The target is the Excalibur calcium-binding domain-containing protein from Kibdelosporangium.

Target sequence: MTSITPVVQSVSIPADLAGKTAAKVDQDLRALGLTILRYVSPDGTQVLPDPTWTVTSVDGAGSAARADSVIYIKVNKPAPPPPPKTTTKATLNPAPPKPPQPVAPPPAAAAYYKNCAAAKAAGAAPVRRGQPGYGSHLDRDGDGIGCER

Starting minibinder sequence: SMLKSIFEKMLKIVEEAHKKYPQYSEFFNVAKEIINNYIKKVENGEELDDEKIIEEFYAFPRSVYALGKDDDVYDRFMDLVNKYKDVRAAQQ

Co-folded model of the target and the binder:
């Protein structure tokens, strides 16, 4: 038994995430406190999704998960845009335009600490990257552990 | 090699962006894993799938830009994507 055994909250994963964009699913899961999100292609290969790609499934949808769980999100990409008619090295695989700013996600109200004093008073310190309540404002040296003092 | 140098510069940008947005730590850790795997492929002389790689490299700056309209990260990373494309086209 460790001297610190934080209570990790269980979070109900919505059952209706399929069909949403990667950006929307990411936003919705983070608003629930699920921050360790990994995206996979249909063959299980880890990918970096474009924010506009479609989610096909989320492991554990409709069930509870620990807030410190790794959540695997399966995505499909839309068909690529057609290539330009003129071909130069600058137009090969042309970059898509910058995306519009998405709607800002709501703050994670159940897991926000204004400063390290608040995190310590709630018994949440130290706050590790990927845990509810972690933020850059708490991890001053950027090593993945906030409020370690 | 030129490709390894490009990937290492991309990795540095990912690390800088990670410090700006530490709440998205897993996204940046995955990006680092992907780039490190490509560095290993270059070191081992393995084949590179340009269509997949360029797609991933577009996804990164677009995702970071969506977080906070970070033009600096977006423009610097996209310059490296263009350099990658130039190097690969010259190797054809």
């Amino acid at each position: 038994m460790t001297s610190i055994t934080p209570v990790v909250q269980s979070v109900s994963i919505p059952a209706d995430l399929a069909g949403k964009t990667a950006a929307k699913v990411d936003q919705d899961l983070r608003a629930l406190g699920l921050t360790i999100l990994r995206y996979v292609s249909p063959d299980g290969t880890q990918v970096l999704p474009d924010p506009t790609w479609t989610v096909t499934s989320v492991d554990g949808a409709g069930s509870a998960a620990r807030a410190d769980s790794v959540i695997y999100i399966k995505v499909n990409k839309p068909a690529p845009p057609p290539p330009p008619k003129t071909t130069t090295k600058a137009t090969l695989n042309p970059a898509p335009p910058k995306p519009p700013q998405p709607v800002a996600p709501p703050p994670a109200a159940a897991a926000y600490y204004k400063n390290c004093a608040a995190a310590k008073a709630a018994g949440a310190a130290p706050v590790r990257r990927g845990q509810p309540g972690y933020g850059s404002h708490l991890d001053r040296d950027g090593d993945g552990i906030g409020c370690e003092r | 090699s030129m490709l390894k140098s490009i990937f290492e510069k991309m990795l540095k940008i990912v690390e800088e962006a990670h410090k700006k947005y530490p709440q998205y730590s897993e996204f940046f850790n995955v990006a680092k894993e992907i780039i490190n795997n490509y560095i290993k492929k270059v070191e081992n002389g393995e084949e590179l799938d340009d269509e997949k790689i360029i797609e991933e490299f577009y996804a990164f700056p677009r995702s970071v830009y969506a977080l906070g309209k970070d033009d600096d990260v977006y423009d610097r990373f996209m310059d490296l994507v263009n350099k990658y494309k130039d190097v690969r086209a010259a190797q054809q």

All structures and binding effects here come from computation, and none has been measured.

We begin with V30L. The binder's V30, in helix 2, rests against the target's Q46 and L48. The predicted effect on the binder's hold is a much tighter one. Leucine keeps both contacts and adds target V47, while binder F27 and A66 pick up target P49 and P51. The longer nonpolar side chain probably fills this patch more completely. This design becomes the baseline.

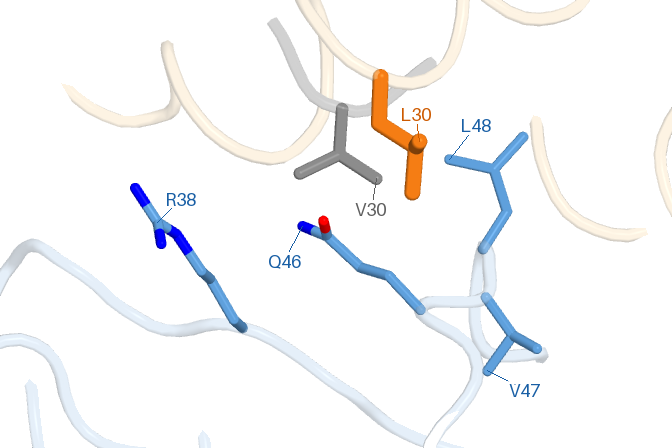
V30L beside target Q46, V47 and L48, with the old side chain gray, the new one orange and the target's residues blue. Each close-up shows one of several predicted models, with close polar atoms joined by dashes; the text counts only contacts that most of the models share.

Next comes Q23S+G68M. Binder Q23, in a loop, hydrogen-bonds through its backbone to target R30, and G68, in helix 3, has no lasting contact. The Q23S+G68M form is predicted to grip the target more tightly. Serine keeps the backbone bond, and methionine makes no steady contact either, but binder L67 now meets target A23 and D26. Helix 3 may sit slightly differently, though neither substitution can be credited alone. Both join the baseline.

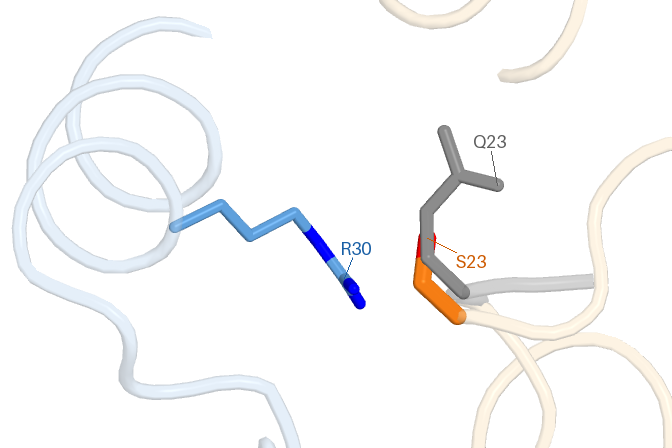
Q23S with target R30.

Consider Y24D+A66V. The binder's loop residue Y24 lies against target R30, and A66, in helix 3, against target P51. So substituted, the binder is expected to bind far less readily. Aspartate forms a salt bridge with R30 and valine adds target D141, but the binder shifts, losing its hydrogen bonds from S23 to R30 and from Y58 to target N93. Losing the ring or crowding P51 could be responsible. The baseline stands.

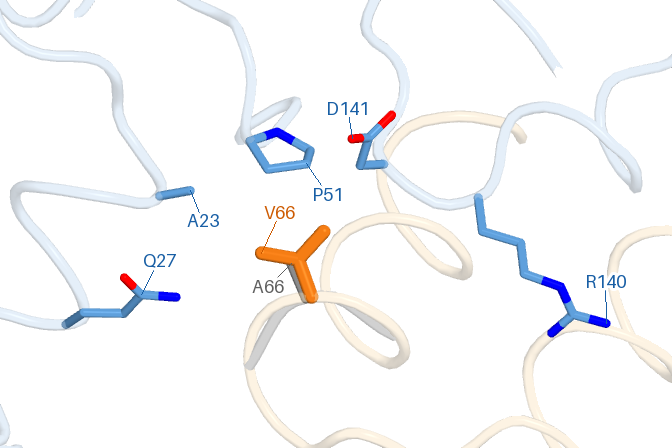
A66V near target P51 and D141, with the old binder overlaid on the new pose.

The next step is F27M+A31I, both in helix 2. Binder F27 packs against target L48, which A31 only grazes. The modelled hold is neither tighter nor looser. Both new side chains contact L48, but binder I34 loses it and binder S63 loses its hydrogen bond to target P49. One nonpolar arrangement seems to replace another of similar worth, and neither substitution is kept.

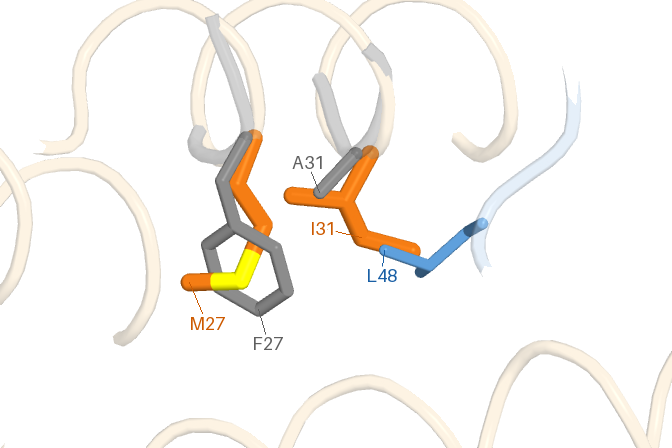
F27M+A31I around target L48.

Now take E55L+R62I, in helix 3. Binder E55 contacts target W53 and forms a salt bridge with K77. Binder R62 pairs with target D50, hydrogen-bonds to the backbone of P97 and lies against P51, P96 and P99. This form is predicted to grip much less tightly. Isoleucine retains those three prolines, while leucine merely brushes target P80 and N93. Nonpolar side chains cannot replace the salt bridges or the hydrogen bond, which likely explains the loss, although each position's share is unknown. We keep the baseline.

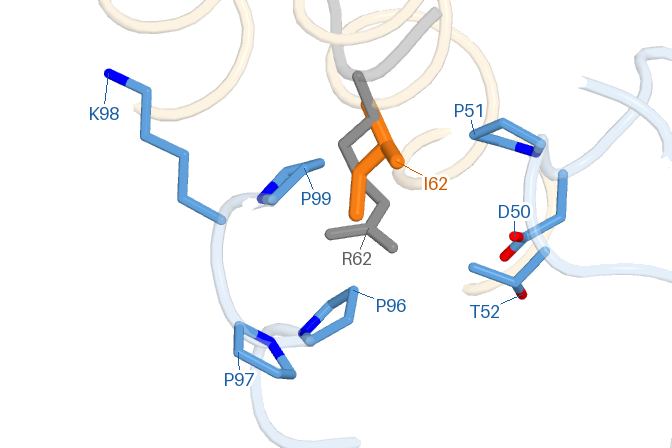
R62I among target D50, P51, P96, P97 and P99.

E51Y+I54V also alters helix 3. Binder E51 hardly reaches target P80 and N93, and I54 rests on target L92 and N93. With these substitutions, the binder is expected to bind as before. Tyrosine adds packing and a backbone hydrogen bond to N93, while the smaller valine keeps N93 but loses L92. The changes may cancel, or this edge may matter little. Neither is carried forward.

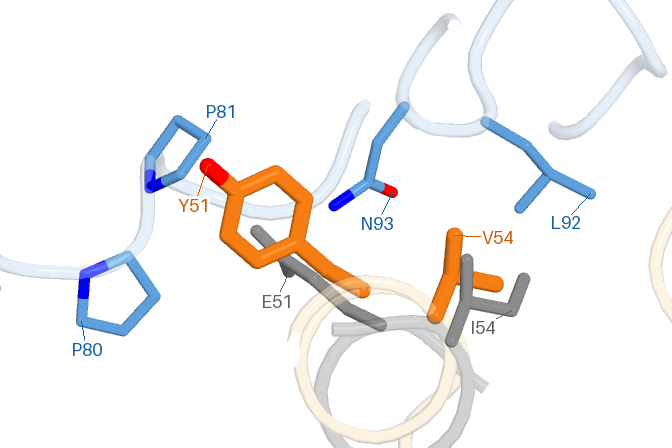
E51Y+I54V near target P80, L92 and N93.

With S23Y we return to the binder loop position whose backbone bonds to target R30. The computed hold is essentially unchanged. Tyrosine preserves the bond and adds contact with target Q131. Glutamine, serine and tyrosine all support this bond, presumably because it needs no particular side chain. S23 stays.

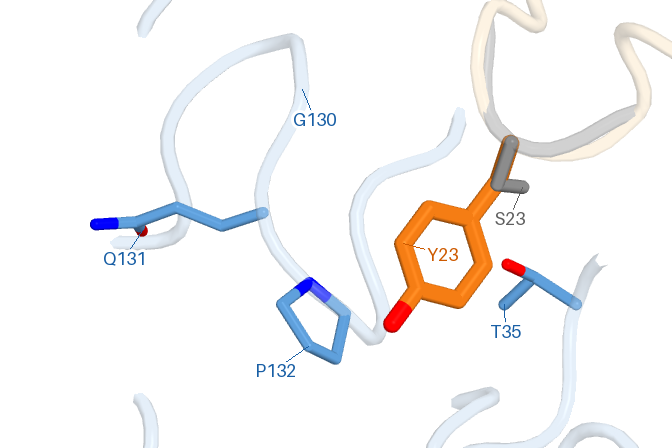
S23Y near target Q131, with the old binder overlaid on the new pose.

In S63G, the residue replaced is a helix 3 serine that hydrogen-bonds to the backbone of target P49. The S63G form is predicted to grip just as tightly. Glycine has no hydroxyl to make that bond and only skims target P51. The bond probably contributes little, as is common when water can serve as an alternative partner. The baseline is unchanged.

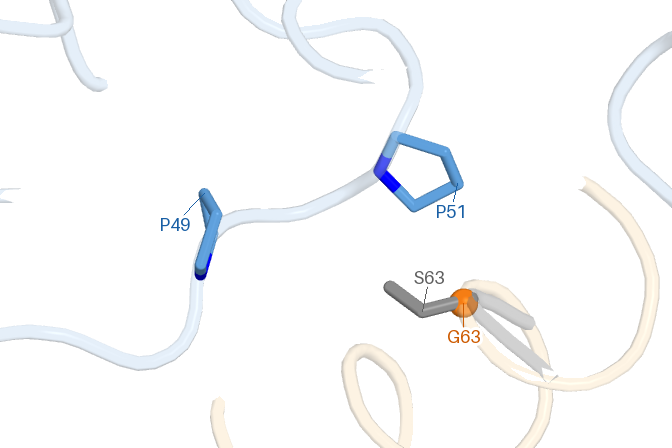
S63G beside target P49 and P51.

Next is F27V+A59Y. Binder F27, in helix 2, and A59, in helix 3, both contact target L48. The binder is now expected to bind less readily. Valine scarcely reaches L48. Tyrosine spreads over target L48, D50 and W53, but binder E55 loses its packing against W53 and K77, and binder R62 loses target P51. The ring may displace useful neighbours while valine leaves a gap. The pair is dropped.

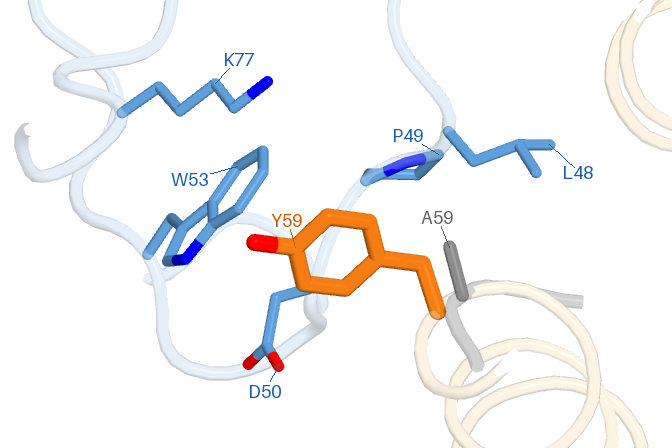
A59Y among target L48, D50, W53 and K77.

Now consider Y24D+Y58E. Binder Y24 lies against target R30. Binder Y58, in helix 3, runs along target N93 to P96 and hydrogen-bonds to the backbones of N93 and A95. The predicted hold is far looser. The binder moves, with D24 again pairing with R30 and E58 hydrogen-bonding to target S136 instead. Glutamate is probably a poor replacement for a broad ring against prolines, but Y24D may account for some or all of the loss. The baseline remains.

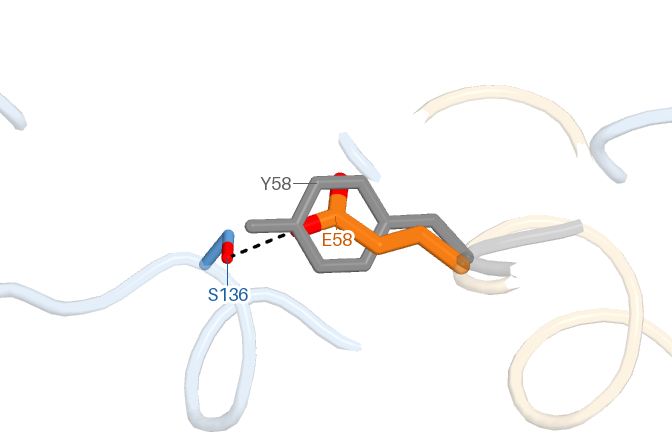
Y58E with target S136, the old binder overlaid on the new pose.

The following step is I53L+K85I. Binder I53, in helix 3, has no steady target contact. Binder K85, in helix 4, touches target L92 and hydrogen-bonds to the backbones of L92 and N93. This form is predicted to grip more tightly. Neither new residue makes a lasting contact, and binder I54 loses N93, so the contacts do not explain the gain. An effect on the binder's own packing is possible. Both substitutions enter the baseline.

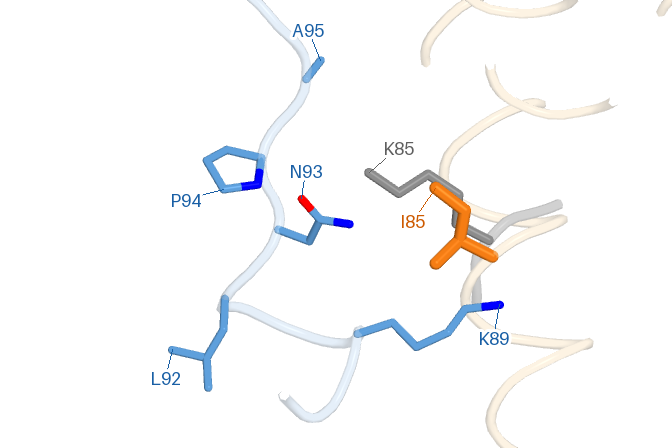
K85I near target L92 and N93.

K69G replaces a binder loop lysine that leans on target Q101. The binder is expected to bind about as readily as before. Glycine hydrogen-bonds to Q101 through its backbone, while binder Y65 loses its own backbone bond to that residue. This looks like an even exchange, and K69 is retained.

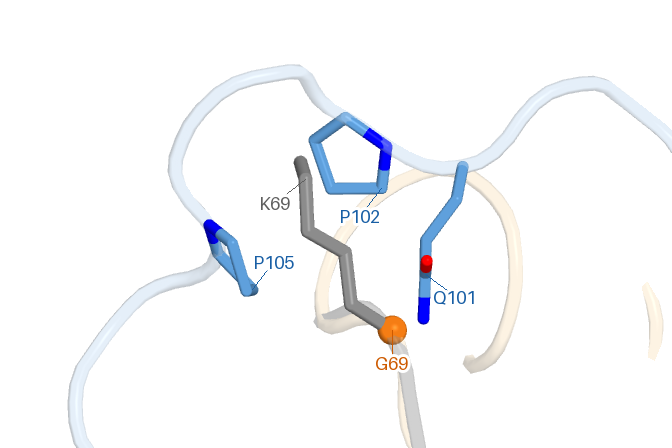
K69G near target Q101, with the old binder overlaid on the new pose.

Take Y24F+E26M. Binder Y24 contacts target R30, and E26, in helix 2, lies against target I36 and R38, forming a salt bridge with the latter. The modelled hold is much looser. In a shifted pose, phenylalanine only grazes target P51, methionine lands on target A22, D26, Y39 and P51, and binder Y58 leaves target A95 and P96. The lost charge, the lost hydroxyl or both may have helped position the binder. Neither substitution is adopted.

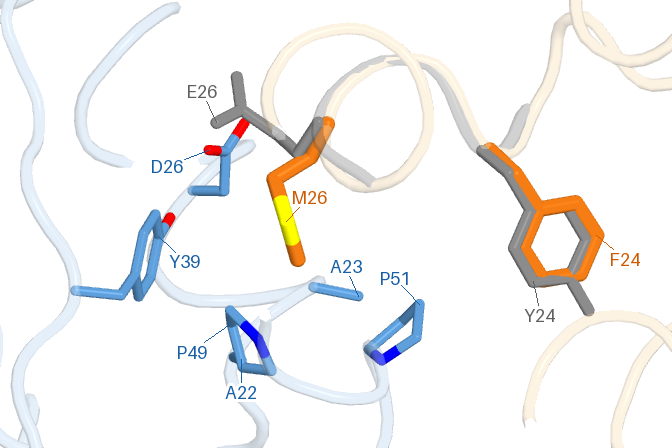
Y24F+E26M near target A22, D26, Y39 and P51, with the old binder overlaid on the new pose.

In S63V+R88E, binder S63 is the residue bonded to target P49, and R88, in helix 4, has no regular partner on the target. This form is predicted to grip just as tightly. Valine trades the hydrogen bond for packing against target P51, and E88 makes no steady contact. As with glycine, the serine hydroxyl appears dispensable. The baseline holds.

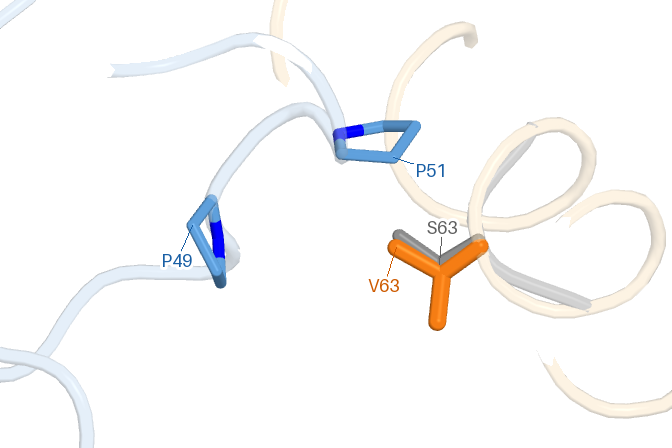
S63V beside target P49 and P51, with the old binder overlaid on the new pose.

D71Q changes a helix 4 residue that, in the current baseline, only brushes target K98. The binder is expected to bind as before. Glutamine is equally marginal there, which suggests that a charge without a steady partner adds little. D71 stays.

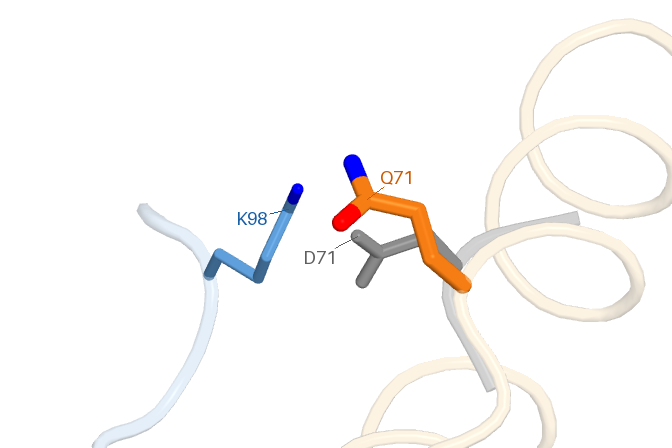
D71Q near target K98.

Now take E26Q+R62A. Binder E26 forms the salt bridge with target R38, and binder R62 the one with target D50, amid the prolines. The predicted hold is looser. Glutamine keeps target I36 and R38, with a hydrogen bond replacing the salt bridge. Alanine keeps target P51 and P99 but loses D50, P96 and P97. The missing charge pairs are a likely cause, though their effects cannot be separated. The pair is not kept.

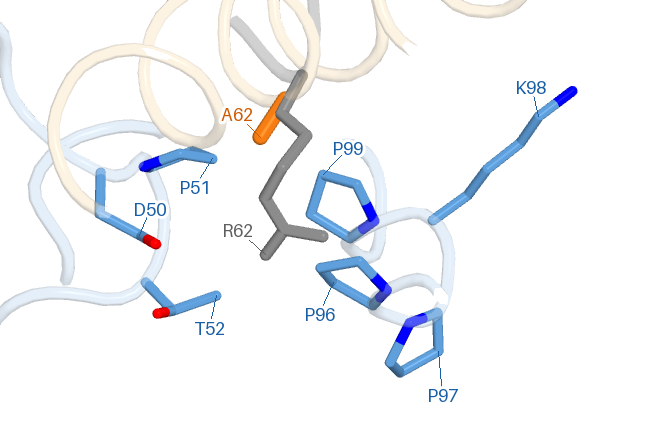
R62A among target D50, P51, P96, P97 and P99.

The best design overall is therefore Q23S+V30L+I53L+G68M+K85I. It is predicted to bind far better than the start, and its interface is modelled with confidence.

Final sequence: SMLKSIFEKMLKIVEEAHKKYPSYSEFFNLAKEIINNYIKKVENGEELDDEKLIEEFYAFPRSVYALMKDDDVYDRFMDLVNKYIDVRAAQQ

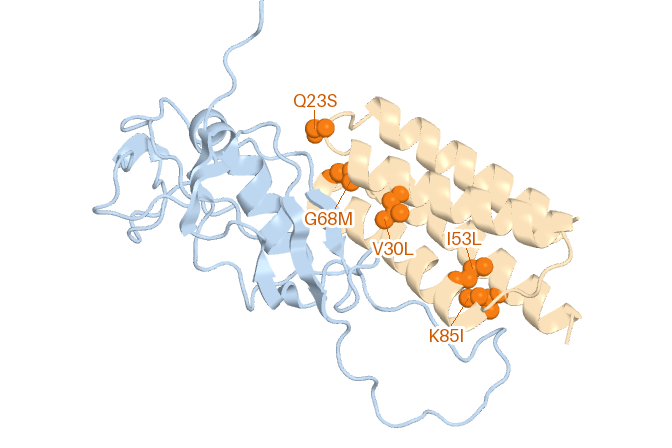
The final complex, with the target pale blue, the binder pale orange and the side chains that differ from the start as orange spheres.

For this target, the predictions favor nonpolar cover around its L48, supplied by binder positions 27, 30, 34 and 59. Leucine at 30 gives the one gain traceable to a single substitution. Position 27 seems to suit phenylalanine, or methionine alongside I31, whereas valine there with a bulky residue at 59 is disfavored.

Around that patch, the predictions favor complementary charges: binder E26 for target R38, E55 for K77 and R62 for D50. They also favor keeping the binder's tyrosines, with Y24 against target R30 and Y58, Y65 and Y74 along the target's proline-rich stretch from A95 to Q101. Every step replacing Y24, E26, E55, Y58 or R62 weakens predicted binding, although each changes two residues at once, so the individual contributions remain uncertain.

Binder positions 23, 63, 69 and 71 appear tolerant, and extra contacts near target N93 bring no evident benefit. What the predictions chiefly argue against is exchanging the charged anchors for uncharged side chains, or the interface tyrosines for acidic ones, even when a new salt bridge forms.